Scientist: A phenylalanine juts from a helix of our target, a DNA-binding OmpR family response regulator from Dyella, beside a leucine-rich patch edged with charges.

The target sequence is MLVVEDRAELRDSLRFLIERHGHEVLLAASAEEGLAVLRARPDVSLLLTDIGLPGLDGWGLARQARVLRGQLPVIYMSGHAGAEWQAQGVPDSAFLAKPFAMDDLLGWMKALLGAAR

The starting 94-residue minibinder is PSLLEELREKVRATEGQPNGRRKIDDLIFTLAFFKEKAEDDEELREFLEEMREELYRRYEEIERERPEDLDEAYYEAWKEVADKVLEEIRRRLN

The predicted pose of the binder on its target:
Amino acid sequence: MLVVEDRAELRDSLRFLIERHGHEVLLAASAEEGLAVLRARPDVSLLLTDIGLPGLDGWGLARQARVLRGQLPVIYMSGHAGAEWQAQGVPDSAFLAKPFAMDDLLGWMKALLGAAR
Amino acid sequence: PSLLEELREKVRATEGQPNGRRKIDDLIFTLAFFKEKAEDDEELREFLEEMREELYRRYEEIERERPEDLDEAYYEAWKEVADKVLEEIRRRLN
Repeated sequence: MLVVEDRAELRDSLRFLIERHGHEVLLAASAEEGLAVLRARPDVSLLLTDIGLPGLDGWGLARQARVLRGQLPVIYMSGHAGAEWQAQGVPDSAFLAKPFAMDDLLGWMKALLGAAR
Repeated sequence: PSLLEELREKVRATEGQPNGRRKIDDLIFTLAFFKEKAEDDEELREFLEEMREELYRRYEEIERERPEDLDEAYYEAWKEVADKVLEEIRRRLN
């Protein structure tokens, strides 16, 4: 899976935790880096993105990722409530308010990867 | 509520996770999140990073050594660090 998070400590913590639950994790510090990873790695099966990225934000990243990979599962994360997610989220996506429980992330990963099949 | 009060609430909430591994998972992510939110308090940022690093060490040690009761080992690691964090918050709020 690809994790896009501009804050280094959060990015490192997510990598640490997700890898220990049996998933390969690719990291990006920006939406632009995230898109480069998606182009280079066709095996990326899910995008986890922070919304509040500098420059291109997580909403824009997810839309462009879906242009590259039409059914790529997307999970948004934010330090704020998800009021905008219903209006701005790509179809069949999920939203997590930080800090979220690892079980909530793993549950959405299972649901979205299962639905993509 | 203040940043410290929010941190206290979220650290306490990790106890509600179903097992020791899930408790320590959530504590790791919680400490990282609040370190990022503690922009103007370098002493707190340093303390939270120290606690997060301790959790990483305990997690990796458990994985390497594979003690007989894994859940108890994760629970003890979580409890020791969570208690340290809650005590530090108590000191700062009073």

Colleague: Every structure and binding effect we discuss is computed, not measured.

Scientist: On binder helix 2, Phe33 meets target Leu10, Gly79, Lys98 and Pro99, Phe34 grazes Pro99, and Glu36 touches Leu10 and pairs with Arg7. Does p.Phe33Ile + p.Phe34Glu + p.Glu36Leu push predicted affinity up or down?

Colleague: Far down, with no reliable placement predicted. Losing both rings and a salt bridge may be too much. The start remains our reference, the design we build on.

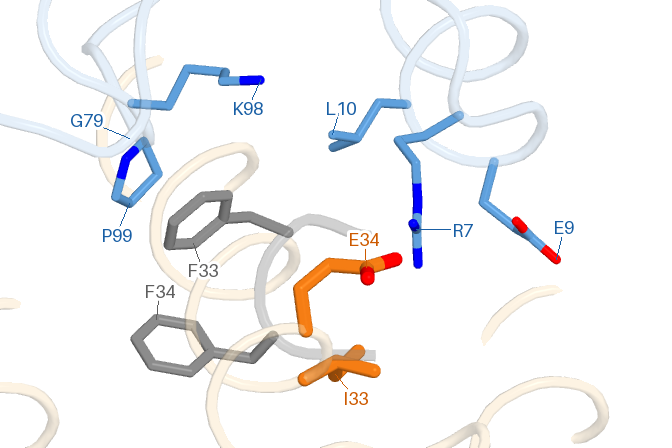
The p.Phe34Glu + p.Phe33Ile edits are overlaid on the earlier pose near target Leu10 and Pro99, with old side chains gray, new ones orange and target residues blue. These views use one predicted model apiece and draw its polar contacts as dashes; the text counts only contacts that most of the models share.

Scientist: At two of those same contact points, would you expect p.Phe33Tyr + p.Glu36Gly to loosen the hold?

Colleague: No, the predicted hold tightens, and this mutant becomes the reference. Tyr33 keeps target Leu10, Lys98 and Pro99, while Gly36's backbone hydrogen-bonds to target Glu9. Binder positions 35 and 36 lose their salt bridges, which therefore seem dispensable.

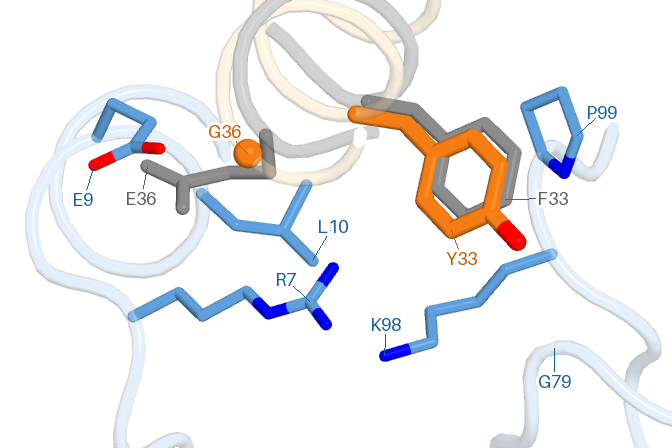
The p.Phe33Tyr + p.Glu36Gly edits appear beside target Arg7, Glu9, Leu10 and Pro99.

Scientist: Binder Phe29 touches target Leu10, Leu14, Pro99 and Phe100, alongside Tyr33; binder Tyr59 meets target Phe16, that jutting phenylalanine, and Arg20. Does p.Phe29Thr + p.Tyr33Leu + p.Tyr59Trp leave the target bound more firmly?

Colleague: No, far less firmly in the prediction, which finds no dependable arrangement. Shrinking two neighboring aromatics may leave the hydrophobic patch poorly covered.

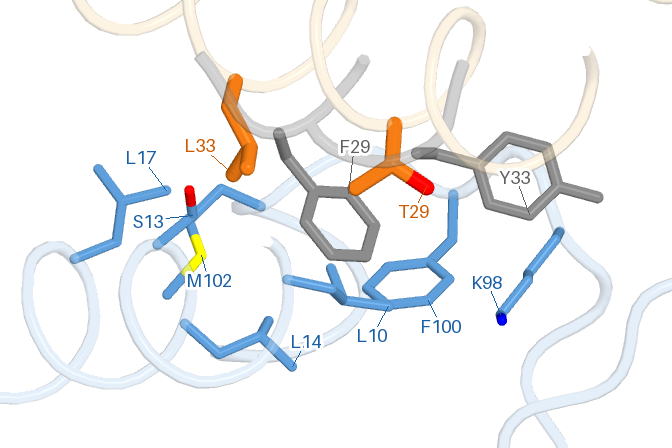
The p.Phe29Thr + p.Tyr33Leu edits appear with target Leu10, Leu14 and Phe100.

Scientist: Binder Arg21 hydrogen-bonds to target Arg20's backbone, and binder Glu63 pairs with its charge. Which way does p.Arg21Leu + p.Glu63Tyr move predicted affinity?

Colleague: Steeply down, as modelled. Leu21 merely rests against target Arg20, and Tyr63 finds no lasting partner. The lost polar bonds probably matter.

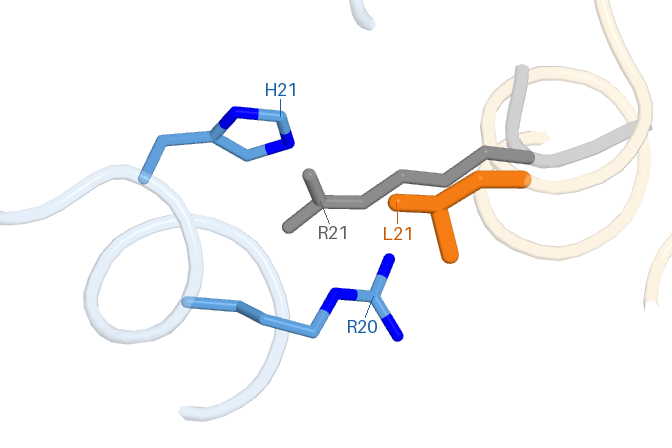
The p.Arg21Leu edit appears beside target Arg20 and His21.

Scientist: Binder Arg22 pairs with target Asp103, Phe29 covers the patch, and Tyr56 touches target Phe16 while hydrogen-bonding to Asp12 and Ser13. Would p.Arg22Ser + p.Phe29Leu + p.Tyr56Phe loosen the hold?

Colleague: No, it is predicted to tighten greatly, giving a new reference. Ser22 hydrogen-bonds to target Asp103, and Phe56 lies against Ser13 and Phe16. Leu29 nestles among target Ser13, Leu14, Leu17, Phe100 and Met102. Branched leucine may fit there better than a flat ring, though no edit is isolated.

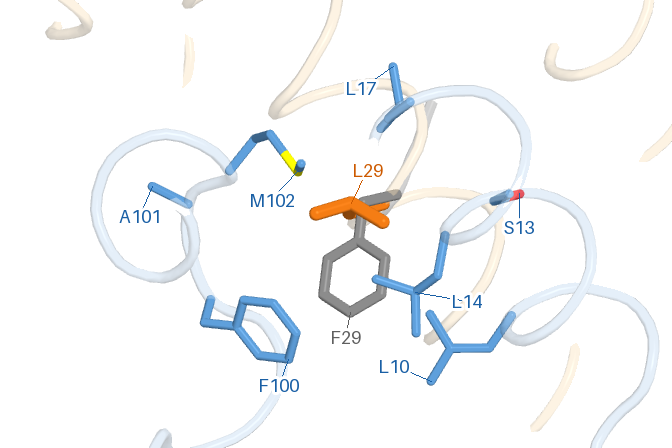
The p.Phe29Leu edit appears among target Leu14, Leu17, Phe100 and Met102.

Scientist: With Leu29 in that hollow and the binder's loop residue Gln17 skimming target Ala101 and Asp103, does p.Gln17Ile + p.Leu29Trp bind more firmly?

Colleague: No, less firmly, by prediction. Ile17 has no stable contact. Trp29 reaches target Leu10 and bonds to Phe100's backbone, but gives up Ser13 and Leu17. It may be too bulky to sit as leucine does.

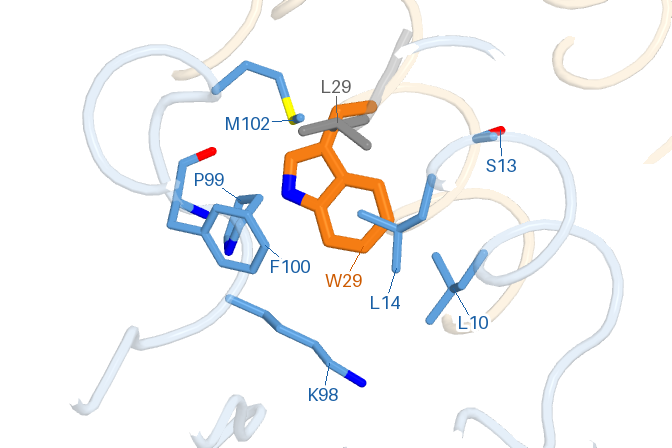
The p.Leu29Trp edit appears with target Leu10, Leu14 and Phe100.

Scientist: Binder Glu60 touches target Phe16 and pairs with Arg20. Taking peripheral Gln17 too, does p.Gln17Glu + p.Glu60Leu raise or lower affinity?

Colleague: Neither, the prediction suggests, so the reference stays. Glu17 sits near the like charge of target Asp103, and Leu60 keeps Phe16. That salt bridge seems optional.

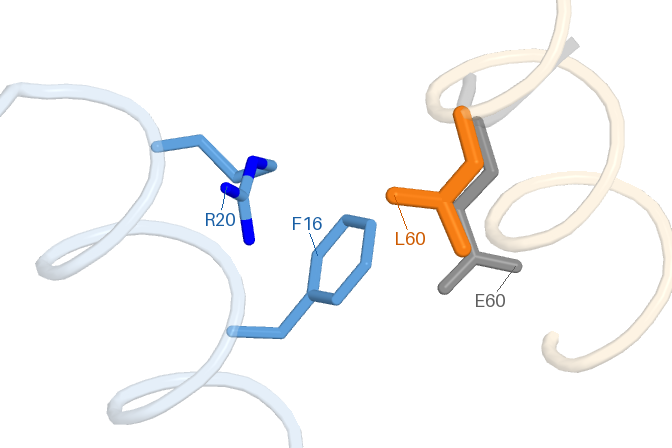
The p.Glu60Leu edit appears beside target Phe16 and Arg20.

Scientist: Binder Arg21 now touches target His21 as well as Arg20, and Tyr59 spans target Phe16, Leu17 and Arg20. Would you expect p.Arg21Gln + p.Tyr59Val to weaken the grip?

Colleague: Yes, the modelled grip weakens. Gln21 only brushes target His21, and Val59 retains just Phe16. Both probably lack the reach.

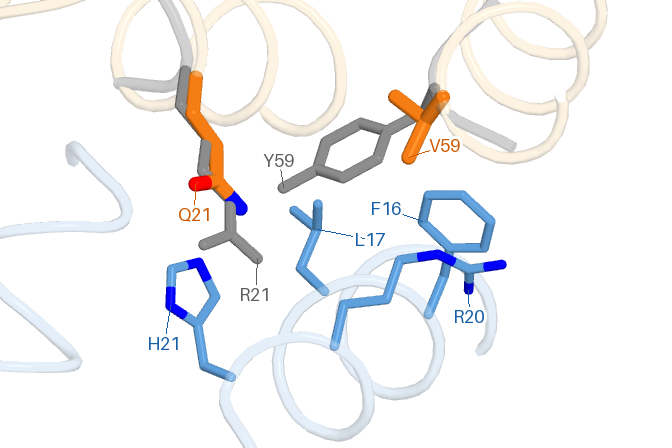
The p.Tyr59Val + p.Arg21Gln edits appear with target Phe16, Leu17, Arg20 and His21.

Scientist: Binder Gly36's backbone bonds to target Arg7 and Glu9, while Phe56 meets Ser13 and Phe16. Does p.Gly36Ala + p.Phe56Tyr hold more firmly than the reference?

Colleague: No, about as firmly in the prediction, and neither edit is kept. Ala36 bonds to and touches target Arg7, and Tyr56 hydrogen-bonds to Ser13 while keeping Phe16. Both small additions appear tolerated.

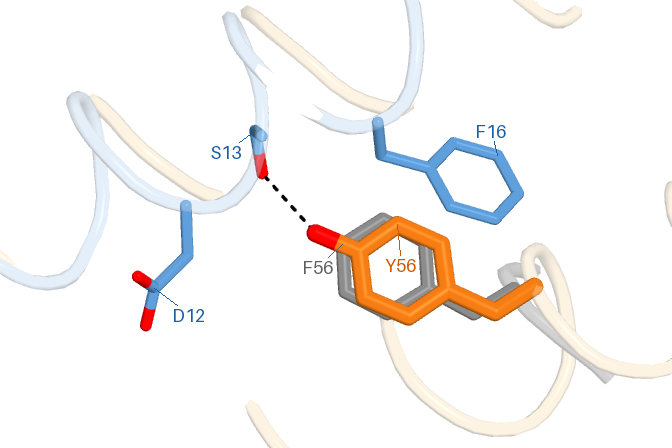
The p.Phe56Tyr edit appears beside target Asp12, Ser13 and Phe16.

Scientist: Binder Thr30 grazes target Pro99, Ala32 touches target Glu9 and Leu10, Lys35 touches that glutamate, and Glu49 has no regular partner. Does p.Thr30Val + p.Ala32Gly + p.Lys35Ala + p.Glu49Leu send affinity up or down?

Colleague: Up, as predicted, and this mutant becomes the reference. Val30 settles against target Pro99, and Ala35 and Leu49 against target Glu9. Gly32 makes only glancing contact, while binder Ile28 gains a backbone bond to target Ser13. Smaller side chains may let helix 2 sit closer, but the credit is shared.

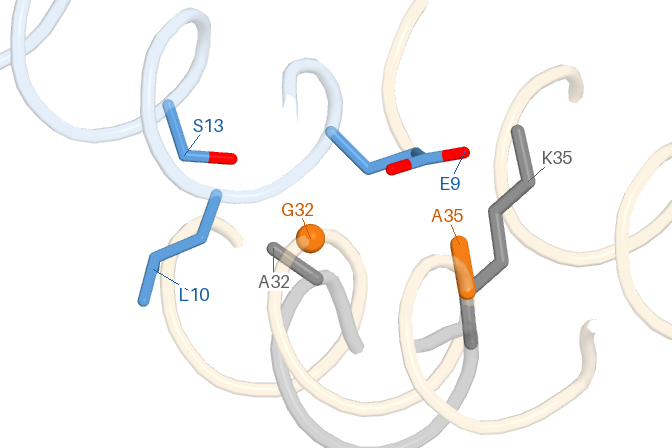
The p.Ala32Gly + p.Lys35Ala edits appear with target Glu9, Leu10 and Ser13.

Scientist: Binder Arg52 hydrogen-bonds to target Ser13 and Glu9's backbone, residues Gly32 skims, and Tyr59 still spans target Phe16, Leu17 and Arg20. Would p.Gly32His + p.Arg52Phe + p.Tyr59Glu loosen the hold?

Colleague: Yes, severely, with no trustworthy complex predicted. Histidine may crowd the target helix, phenylalanine cannot supply arginine's hydrogen bonds, and glutamate removes an aromatic surface.

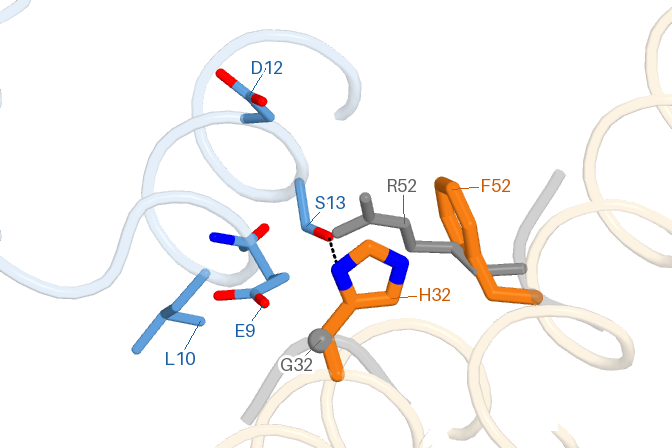
The p.Gly32His + p.Arg52Phe edits appear with target Glu9, Leu10, Asp12 and Ser13.

Scientist: Binder Asp25 bonds to target His21 and touches Leu17 and Met102. Ile28 covers target Ser13, Phe16 and Leu17, and Glu60 meets Phe16 and Arg20. Is the target bound more firmly with p.Asp25Gly + p.Ile28Val + p.Glu60Phe?

Colleague: No, far less firmly, as computed. Gly25 loses the bond to target His21, Val28 loses Leu17, and Phe60 keeps its neighbors without the salt bridge. Since position 60 tolerates leucine, I suspect the thinner central packing.

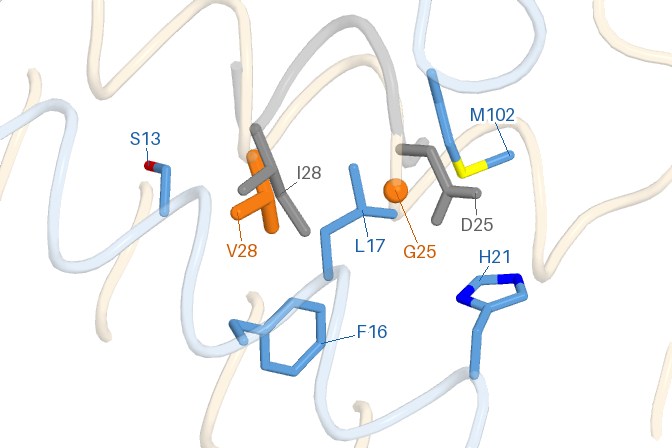
The p.Ile28Val + p.Asp25Gly edits appear with target Phe16, Leu17, His21 and Met102.

Scientist: Binder Ile28 and Phe56 share target Phe16, Tyr33 meets Leu10, Lys98 and Pro99, and Glu63 pairs with Arg20. Where does p.Ile28Met + p.Tyr33Phe + p.Phe56Asn + p.Glu63Lys take affinity?

Colleague: Far down, in the prediction. Met28 and Phe33 keep most contacts, but Asn56 leaves target Phe16 to bond with Arg20, Lys63 disengages, and binder Arg21 and Ser22 lose their hydrogen bonds. Removing a ring and reversing a charge are plausible causes.

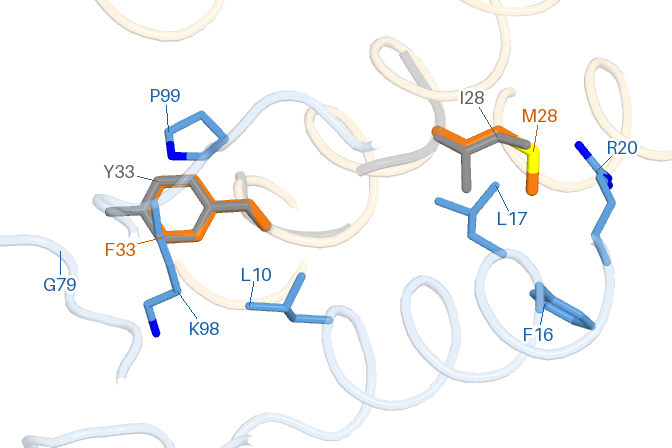
The p.Ile28Met + p.Tyr33Phe edits appear with target Leu10, Phe16, Leu17 and Pro99.

Scientist: In the binder's loops, Pro18 brushes target Asp103 and Glu39 pairs with Arg7; on helix 3, Glu60 pairs with target Arg20. Would p.Pro18His + p.Glu39Asp + p.Glu60Ser slacken the hold?

Colleague: No, the predicted hold is about unchanged, and the reference stays. His18 remains marginal, Asp39 keeps the salt bridge, and Ser60 hydrogen-bonds to target Arg20, apparently an adequate substitute.

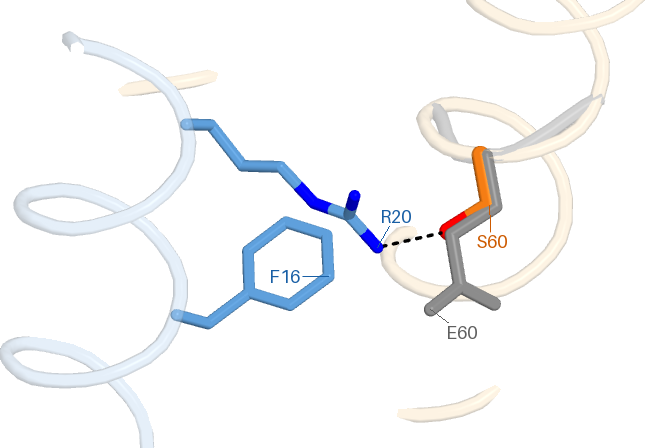
The p.Glu60Ser edit appears beside target Phe16 and Arg20.

Scientist: Lys10 on binder helix 1 touches target Pro99, while Arg21 and Tyr59 both engage target Arg20. Does p.Lys10Arg + p.Arg21His + p.Tyr59Phe bind more firmly?

Colleague: No, predicted binding is much weaker. Arg10 adds a bond to target Pro99's backbone, but binder His21 and Phe59 both lose contact. Arginine's reach may be missed; the contacts don't explain why Phe59 disengages entirely.

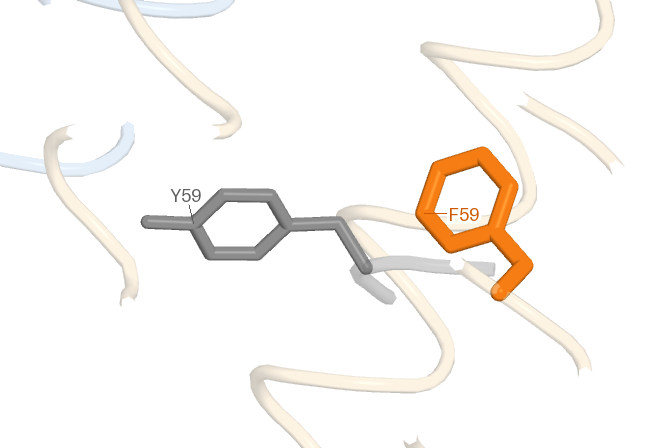
The p.Tyr59Phe edit is shown with the old binder overlaid on the new pose and no target residue near enough to draw.

Scientist: Binder Asp26 touches target Ala101 and bonds to Met102's backbone, and Glu42 has no consistent partner. With Pro18 and Glu60 placed as before, does p.Pro18Lys + p.Asp26Ala + p.Glu42Pro + p.Glu60Arg push affinity up or down?

Colleague: Neither direction, it seems from the prediction, so these edits are dropped. Ala26 and Pro42 make no lasting contact, and Arg60 touches target Phe16 near the like-charged Arg20. Lys18 gains a salt bridge to target Asp103, perhaps offsetting the losses.

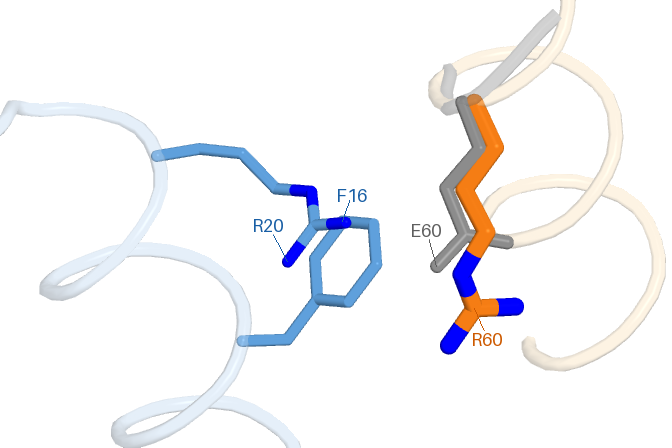
The p.Glu60Arg edit appears beside target Phe16 and Arg20.

Scientist: Which design is best overall?

Colleague: The one carrying p.Arg22Ser + p.Phe29Leu + p.Thr30Val + p.Ala32Gly + p.Phe33Tyr + p.Lys35Ala + p.Glu36Gly + p.Glu49Leu + p.Tyr56Phe. It is predicted to bind far better than the start, with a confidently modelled interface.

Its sequence is PSLLEELREKVRATEGQPNGRSKIDDLILVLGYFAGKAEDDEELREFLLEMREELFRRYEEIERERPEDLDEAYYEAWKEVADKVLEEIRRRLN

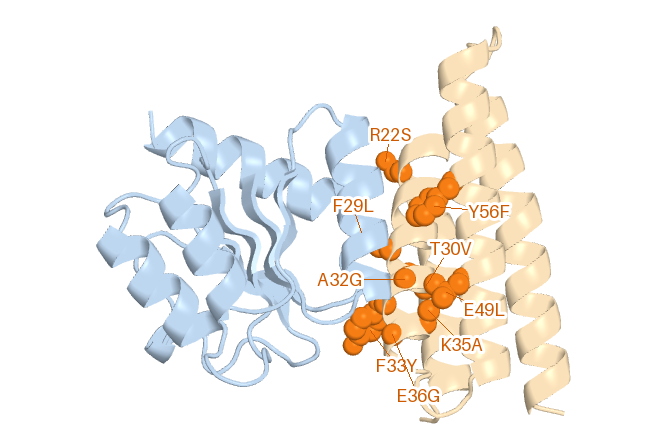
The whole final complex shows the target pale blue, the binder pale orange and side chains differing from the start as orange spheres.

Scientist: So what does this target want from a binder?

Colleague: Every mutant combines edits, so individual preferences are inferred. The predictions favor a fitted hydrophobic face on binder helix 2: Ile28 against target Phe16 and Leu17, medium-sized Leu29 in the hollow by Leu14 and Met102, Val30 against Pro99, and an aromatic at 33 between Leu10 and Pro99. Small residues suit binder positions 32, 35 and 36. From helix 3, they favor a ring at 56 and tyrosine at 59 around target Phe16.

At the edges, they favor polar partners: binder Arg21 and Glu63 for target Arg20, binder Asp25 for target His21, and binder Arg52 for target Ser13. Binder positions 18 and 60 seem permissive. They disfavor mutants that put tryptophan or threonine at 29, add bulk at 32, shrink 25 and 28, remove the interface rings at 33 or 56, or replace Arg21, Tyr59 or Glu63.